# Nanobody substitutions against a TerB family protein

The nanobody covers a largely helical surface of a TerB family tellurite resistance protein from Flavobacteriaceae, where aromatic and aliphatic side chains lie among polar and charged ones. All structures and outcomes described here are computed, and none is measured.

Target sequence, possibly a single domain: MSEYLKYNISFYQNLGKLFYAIAAADKVVKAEELTKLQELIENDLLTSHIVNAESKADAQNAIINTFVWLDNDNEYNAEACYNSFVSFLDENRALFSNEINSVIMKIAGKISSSFSGQNKSELIMLAKLNLELKKQHAD

Starting nanobody: EVKLVESGGGLVQPGGSLRLSCAASGSDFPFSIMGWYRQTPGKQRDLVADISRGGYAYYGDSVKGRFTISRDNTKNTVYLQMNSLKPEDTAVYYCYGWRFGSSTYWGQGTQVTVSS

A model of the two together, with the target as the first chain:
């Protein structure tokens, strides 16, 4: 039994929070944006060696399901989701290697550019994310 | 302390049905997502189904159309109705609950065995 898969679900759920925060910054999330996220996860995240072959379906589901319920439930806004991700990052920095951080920033940037003209809120959030991810290596 | 307790597992013949329940105790408010994973011997743990507080449900491909997930937010309880059970559904079924703010809670598991 893989107990590590059980703990890694929180990691992917928190990626869903982050990607939702970027997608929903100062706007309504459109159906095209969910489709784009699914493509980015499949092409950029799941093809990387940072997700083992046995966990790919669970990783994709955890990210997408979290994104979808945040969008449908509408209980937590983009800022709350971003702050919740940063709290998880601070508590779990060992999970965030340089390679993982690079993939996260790539996907986050592509999500931002997929929405009608990157707005100021998205650009500020991306800049803040980059700084937060760099902190784990300055320690 | 938040605790998840599963019930309803057991032995059933192929084609039969079971209903799993998972009650959360020690929490004053519902989990954001509740659901079920399962693990068969020698295999990785698979997502079976989960459901948001607002009722949005997701199902794994192997159970779609046969299993139905639901929840009662007033009882902080999630249910899994399993119909048309097959031998490949034999597994330990784990309840889980996820709170906004990164806490994930797991139950101890309940055995489901589908055998003629």
């Amino acid at each position: 039994m893989s107990e590590y898969l059980k703990y890694n679900i929180s990691f992917y759920q928190n990626l869903g929070k982050l990607f939702y925060a970027i997608a929903a910054a100062d706007k309504v999330v459109k159906a095209e944006e969910l489709t784009k996220l699914q493509e980015l996860i499949e092409n950029d995240l799941l093809t990387s060696h940072i997700v083992n072959a046995e966990s790919k379906a669970d990783a994709q589901n955890a990210i997408i399901n979290t994104f979808v319920w945040l969008d449908n439930d509408n209980e937590y806004n983009a800022e709350a989701c971003y702050n919740s991700f940063v709290s998880f990052l601070d508590e779990n920095r060992a999970l965030f290697s340089n390679e993982i951080n690079s993939v996260i920033m790539k996907i986050a940037g592509k999500i931002s550019s997929s929405f009608s003209g990157q707005n100021k809120s998205e650009l500020i959030m991306l800049a803040k994310l980059n700084l937060e991810l760099k902190k784990q290596h300055a320690d | 302390e938040v605790k998840l307790v599963e019930s309803g597992g057991g032995l059933v013949q192929p084609g039969g049905s079971l209903r799993l329940s998972c009650a959360a105790s020690g929490s004053d408010f519902p989990f954001s997502i509740m659901g079920w994973y399962r693990q068969t011997p020698g295999k990785q743990r698979d997502l079976v189904a989960d459901i948001s507080r607002g009722g949005y449900a997701y199902y794994g491909d192997s159970v779609k159309g046969r299993f139905t997930i639901s929840r009662d937010n007033t009882k902080n309880t999630v249910y899994l109705q399993m119909n048309s059970l097959k031998p490949e559904d034999t597994a330990v079924y784990y309840c889980y609950g996820w709170r906004f703010g990164s806490s994930t809670y797991w139950g101890q598991g309940t055995q489901v065995t589908v055998s003629s």

Both chains are numbered sequentially, without an antibody numbering scheme. Each trial modifies the reference, the best design so far.

## CDR1 and CDR2 around target Trp69

Trial 1 combines S32D, G54R and G101R and is predicted to improve binding. In CDR1, Asp32 keeps serine's contact with target Trp69, though it sits near the like-charged Glu75. In CDR2, Arg54 lies against target Asp73 and hydrogen-bonds to its backbone, plausibly suiting this acidic patch better than glycine. CDR3 Arg101 only grazes the target. All three carry forward, their contributions unresolved.

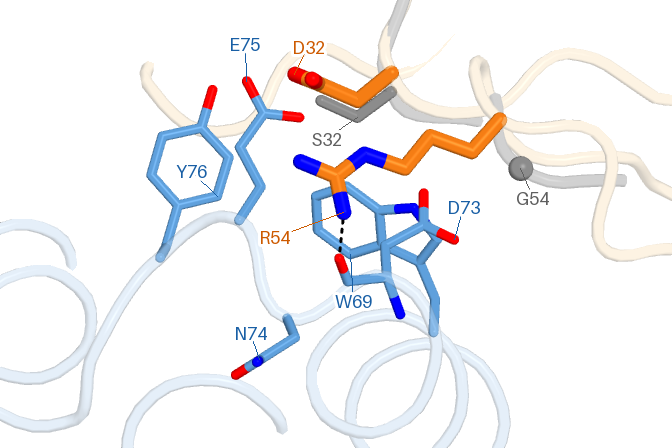
S32D and G54R near target Trp69, Asp73 and Glu75, with old side chains gray, new ones orange and target residues blue. Only one of the repeated predictions is pictured each time, with dashes for its possible hydrogen bonds; the discussion ignores those that don't recur across predictions.

With Y56T and Y58F in CDR2, trial 2 ranks far higher and becomes the reference. Tyr56 rested against target Asn72, whereas the smaller threonine touches Trp69 and hydrogen-bonds to Asp73. Phe58, lacking tyrosine's hydroxyl, retains target Asn65 and adds the nonpolar Val68. Binder Arg54 also gains a salt bridge to target Glu75.

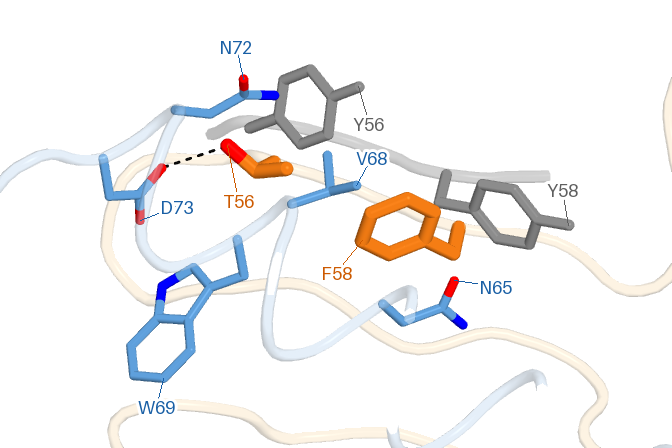
Y56T and Y58F beside target Asn65, Val68, Trp69, Asn72 and Asp73.

## CDR3 position 100 and the CDR1 edge

Trial 3, comprising D32S, I33P and F100L, ranks lower and is dropped. Ser32 loses aspartate's hydrogen bond to target Tyr76, while Pro33 still meets Trp69. Unlike phenylalanine, Leu100 misses target Trp69 and Leu70 and makes no backbone hydrogen bond to Lys17. The Arg54 salt bridge to the target also disappears, leaving several possible causes.

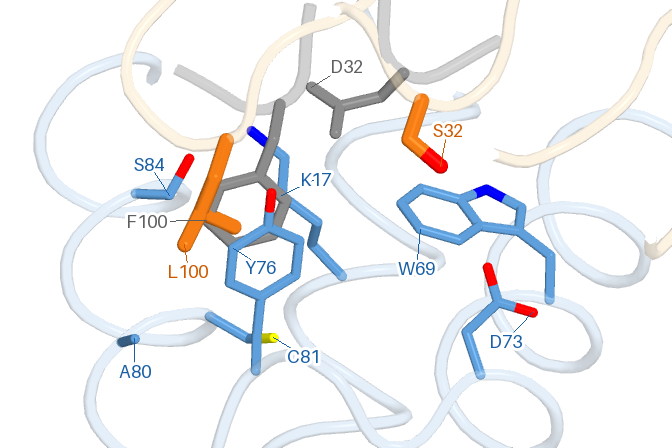
F100L and D32S with target Lys17, Trp69, Tyr76 and Ser84.

F100I alone, in trial 4, is predicted to improve binding and is retained. Isoleucine preserves the backbone hydrogen bonds to target Lys17 and Ser84 and the packing against Lys17, Trp69 and Tyr76, but gives up Leu70, Ala80 and Cys81. Binder Asp32 gains packing with target Tyr76. The branched side chain may fit more comfortably, although the contacts do not clearly explain the gain.

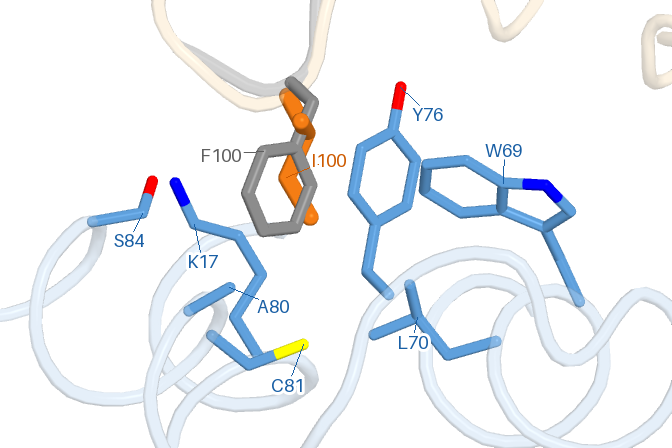
F100I among target Lys17, Trp69, Leu70, Tyr76, Ala80, Cys81 and Ser84.

## CDR2 positions 56 and 58

Trial 5 introduces T56V, F58V and R101H and ranks far lower. No reliable complex emerges, so the new contacts are unknown. Valine lacks the hydroxyl that Thr56 offers target Asp73, and has less reach than Phe58 toward target Asn65 and Val68. Arg101 had little contact to lose.

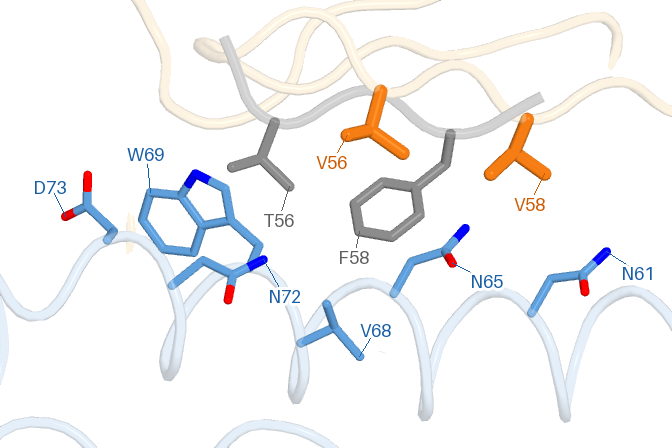
F58V and T56V with target Asn65, Val68, Trp69 and Asp73.

In trial 6, T56L by itself is predicted to impair binding. Leucine lies against target Val68, Trp69 and Asn72 but cannot hydrogen-bond to Asp73. That polar bond appears more valuable than the added packing, and threonine stays.

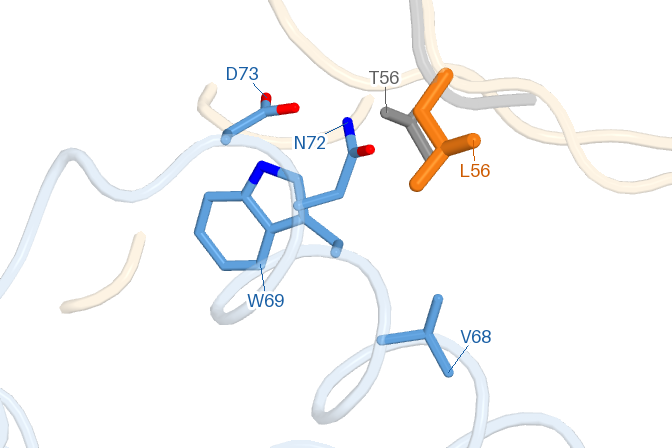
T56L next to target Val68, Trp69, Asn72 and Asp73.

## CDR3 position 98 and the flanking loops

Y96H with W98Q ranks far lower in trial 7. Binder Trp98 spans target Gln13, Lys17, Thr66 and Trp69, whereas glutamine reaches only Gln13, albeit with a hydrogen bond. Position 96 is marginal with either side chain, so lost packing at 98 is the likelier cause.

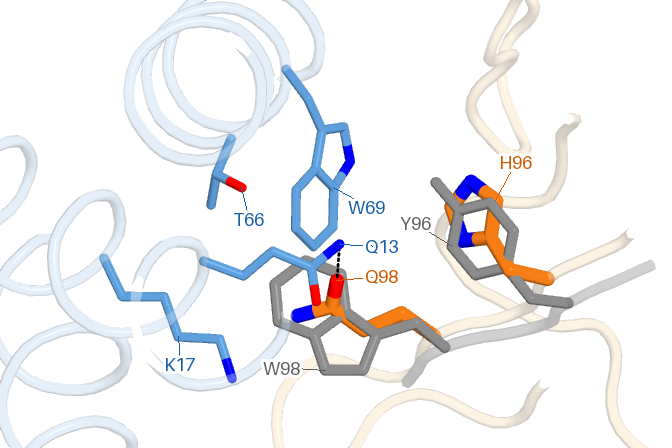
W98Q and Y96H near target Gln13, Lys17, Thr66 and Trp69.

Trial 8 joins D32S, F58Y and W98M and is predicted to impair binding severely. The binder cannot be placed with confidence. The substitutions remove the carboxylate bonded to target Tyr76, restore a hydroxyl near Val68 and replace the ring against Trp69, and their effects cannot be separated.

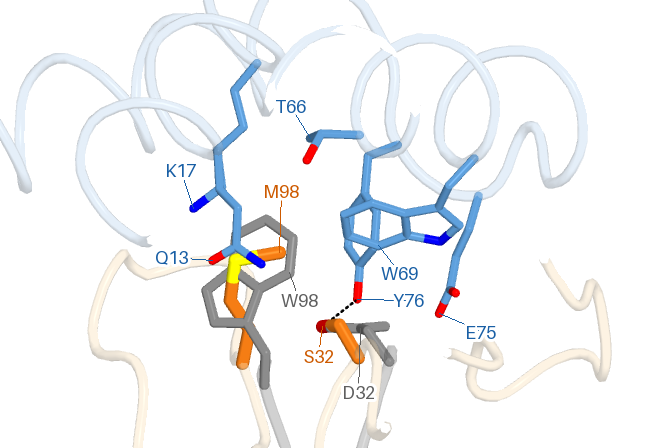
W98M and D32S with target Gln13, Lys17, Trp69 and Tyr76.

For trial 9, D32F, F58L and S103V give a far lower ranking. The binding mode is uncertain. Phe32 cannot reproduce the side-chain hydrogen bond to target Tyr76, and Leu58 offers no flat ring to Asn65 and Val68. CDR3 Ser103 had no stable contact.

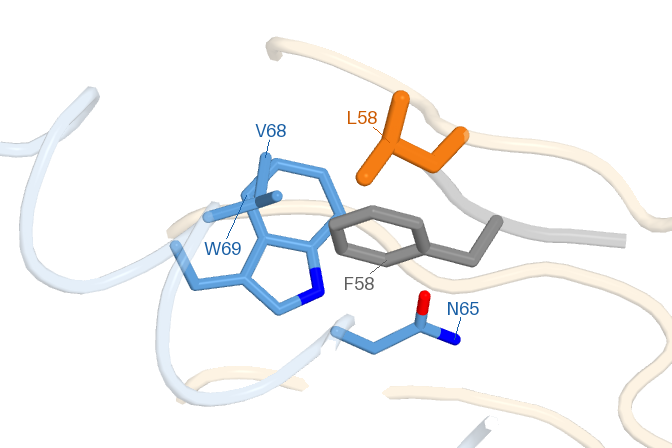
F58L beside target Asn65, Val68 and Trp69.

Trial 10 pairs R53F with W98F and ranks lower. In CDR2, Phe53 forfeits arginine's salt bridge to target Glu75 and only brushes Asp73. Phe98 keeps tryptophan's packing partners except target Thr66. The lost charge pair is a plausible, though unisolated, cause.

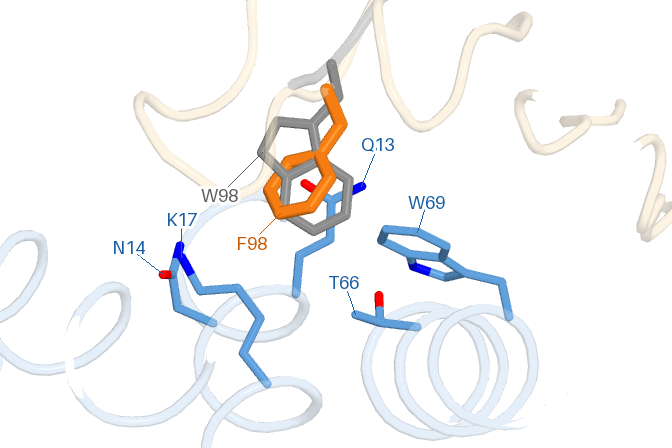
W98F with target Gln13, Lys17, Thr66 and Trp69.

## The acidic patch and neighbouring contacts

S52D and S103R, in trial 11, are predicted to impair binding greatly. No dependable arrangement is found. CDR2 Ser52 touches target Trp69 and hydrogen-bonds to Asp73, so aspartate there would probably be repelled. Arg103 adds bulk and charge with unknown effect.

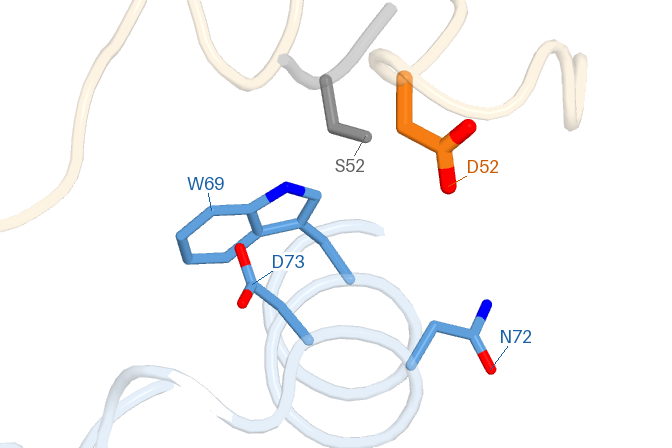
S52D facing target Trp69, Asn72 and Asp73.

Trial 12 makes R54K, Y96L and T104Y and ranks far lower. Its interface is unresolved. Lysine keeps the charge but lacks the guanidinium group with which Arg54 engages target Asp73 and Glu75. Tyrosine may be too large to preserve the hydrogen bonds from CDR3 Thr104 to target Ser10 and Gln13, while Leu96 replaces a peripheral residue.

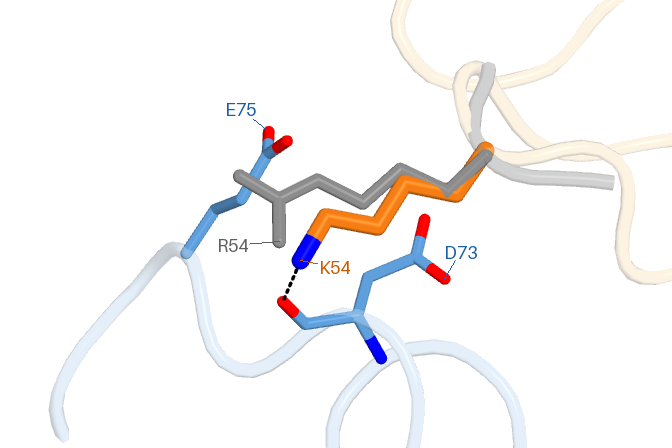
R54K by target Asp73 and Glu75.

The combination of D32N, T56G and F58L in trial 13 also ranks far lower. The model yields no trustworthy placement. Asn32 would relieve repulsion from target Glu75, but Gly56 removes the hydroxyl directed at Asp73 and Leu58 removes the ring beside Val68.

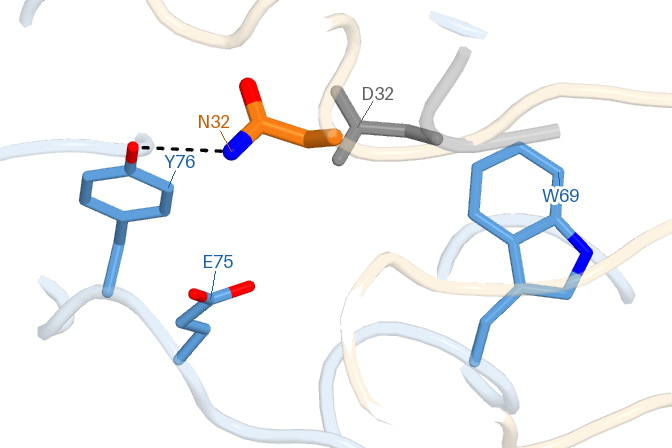
D32N near target Trp69, Glu75 and Tyr76.

## CDR3 and CDR1 across target Lys17 and Trp69

Trial 14, F58L with I100Y, is predicted to impair binding sharply. Leu58 still touches target Asn65 and Val68. Tyr100 keeps isoleucine's packing and hydrogen-bonds to the backbone of target Ala80, but loses the backbone bond to Ser84; binder Asp32 also stops packing against target Tyr76. These modest shifts do not account for so large a drop.

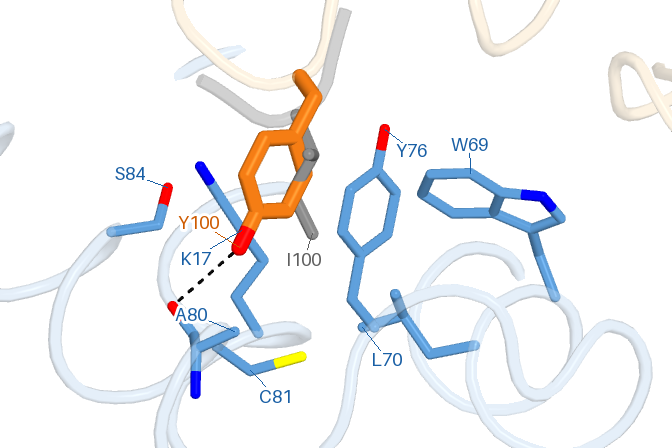
I100Y among target Lys17, Trp69, Tyr76, Ala80 and Ser84.

Trial 15 brings I33M, Y96H and R99S, ranks higher and becomes the reference. Met33 meets target Trp69 as isoleucine did, His96 remains at the fringe of Gln13, and CDR3 position 99 has no lasting contact before or after. Binder Phe58 gains target Trp69, while binder Trp98 loses target Thr66. Closer enclosure of Trp69 may help, but no single substitution can be credited.

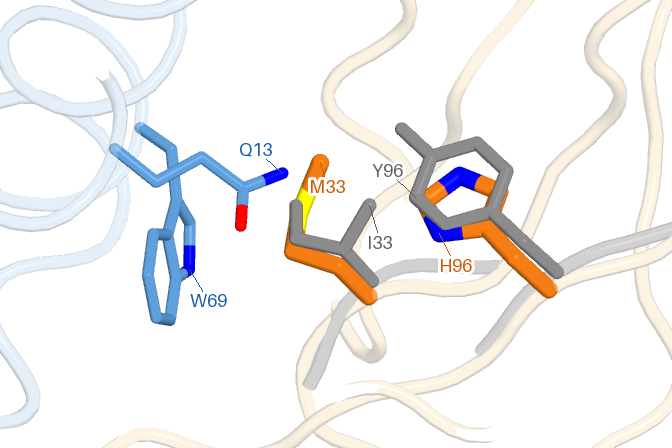
I33M and Y96H with target Gln13 and Trp69.

D32S and W98L together rank lower in trial 16. Ser32 keeps a hydrogen bond to target Tyr76 but no longer packs against it, and Leu98 lets go of target Lys17. Hydrogen bonds from binder Ile100 to target Lys17 and from binder Thr104 to target Ser10 also vanish, suggesting a looser CDR3.

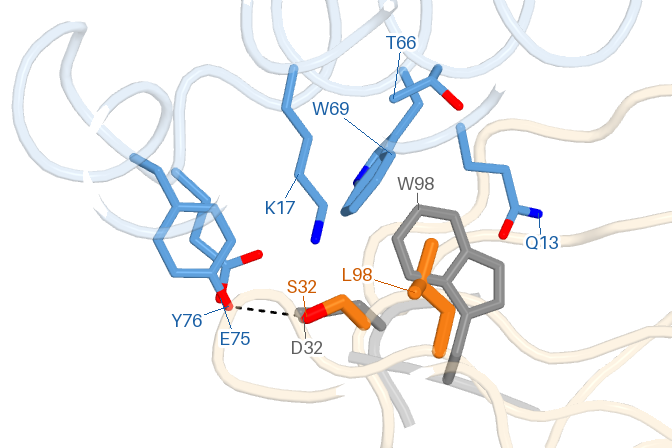
W98L and D32S with target Gln13, Lys17, Trp69 and Tyr76.

W98M alone, in trial 17, leaves predicted binding about the same, and the reference keeps tryptophan. Methionine holds target Gln13 and Trp69 without Lys17, while binder Ile100 picks up target Cys81. In this background, a long, flexible nonpolar side chain can apparently stand in for the ring.

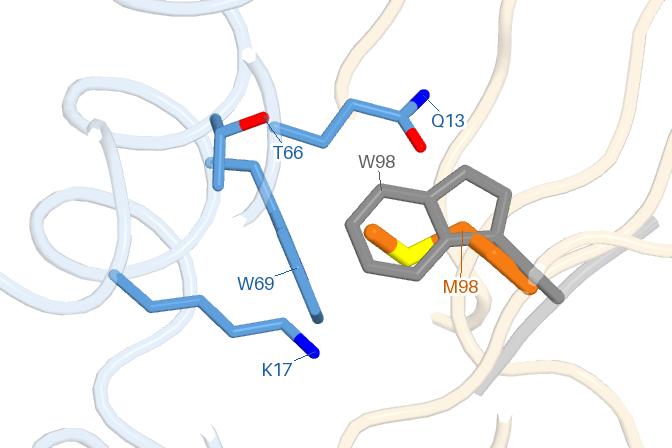
W98M with target Gln13, Lys17, Thr66 and Trp69.

## The resulting interface

The best design is that of trial 15, which ranks far higher than the start and has a confidently predicted interface. It carries S32D, I33M, G54R, Y56T, Y58F, Y96H, R99S, F100I and G101R.

Final nanobody: EVKLVESGGGLVQPGGSLRLSCAASGSDFPFDMMGWYRQTPGKQRDLVADISRRGTAFYGDSVKGRFTISRDNTKNTVYLQMNSLKPEDTAVYYCHGWSIRSSTYWGQGTQVTVSS

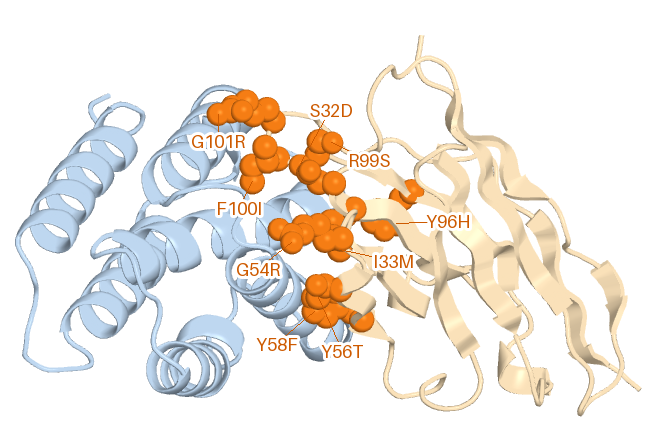
The whole final complex, with the target pale blue, the binder pale orange and side chains that differ from the start as orange spheres.

The predictions favor enclosing target Trp69 with binder Asp32, Met33, Ser52, Phe58 and Trp98. Position 98 suits a large nonpolar side chain, tryptophan or methionine, that also reaches target Gln13. At 100, isoleucine is preferred to phenylalanine, lying against target Lys17 and Tyr76 with backbone hydrogen bonds to Lys17 and Ser84.

At target Asp73 and Glu75, the modelled preference is for small hydroxyl side chains at binder 52 and 56 and arginines at 53 and 54. Binder Asp32 and Thr104 add hydrogen bonds to target Tyr76 and Ser10, respectively.

The clearest substitution to avoid is leucine at 56, which trades a hydrogen bond for packing. The predictions also disfavor designs with an acid at 52, glutamine at 98, tyrosine at 100 or any tested replacement of Phe58 or Asp32, although each of these was tried only alongside other substitutions.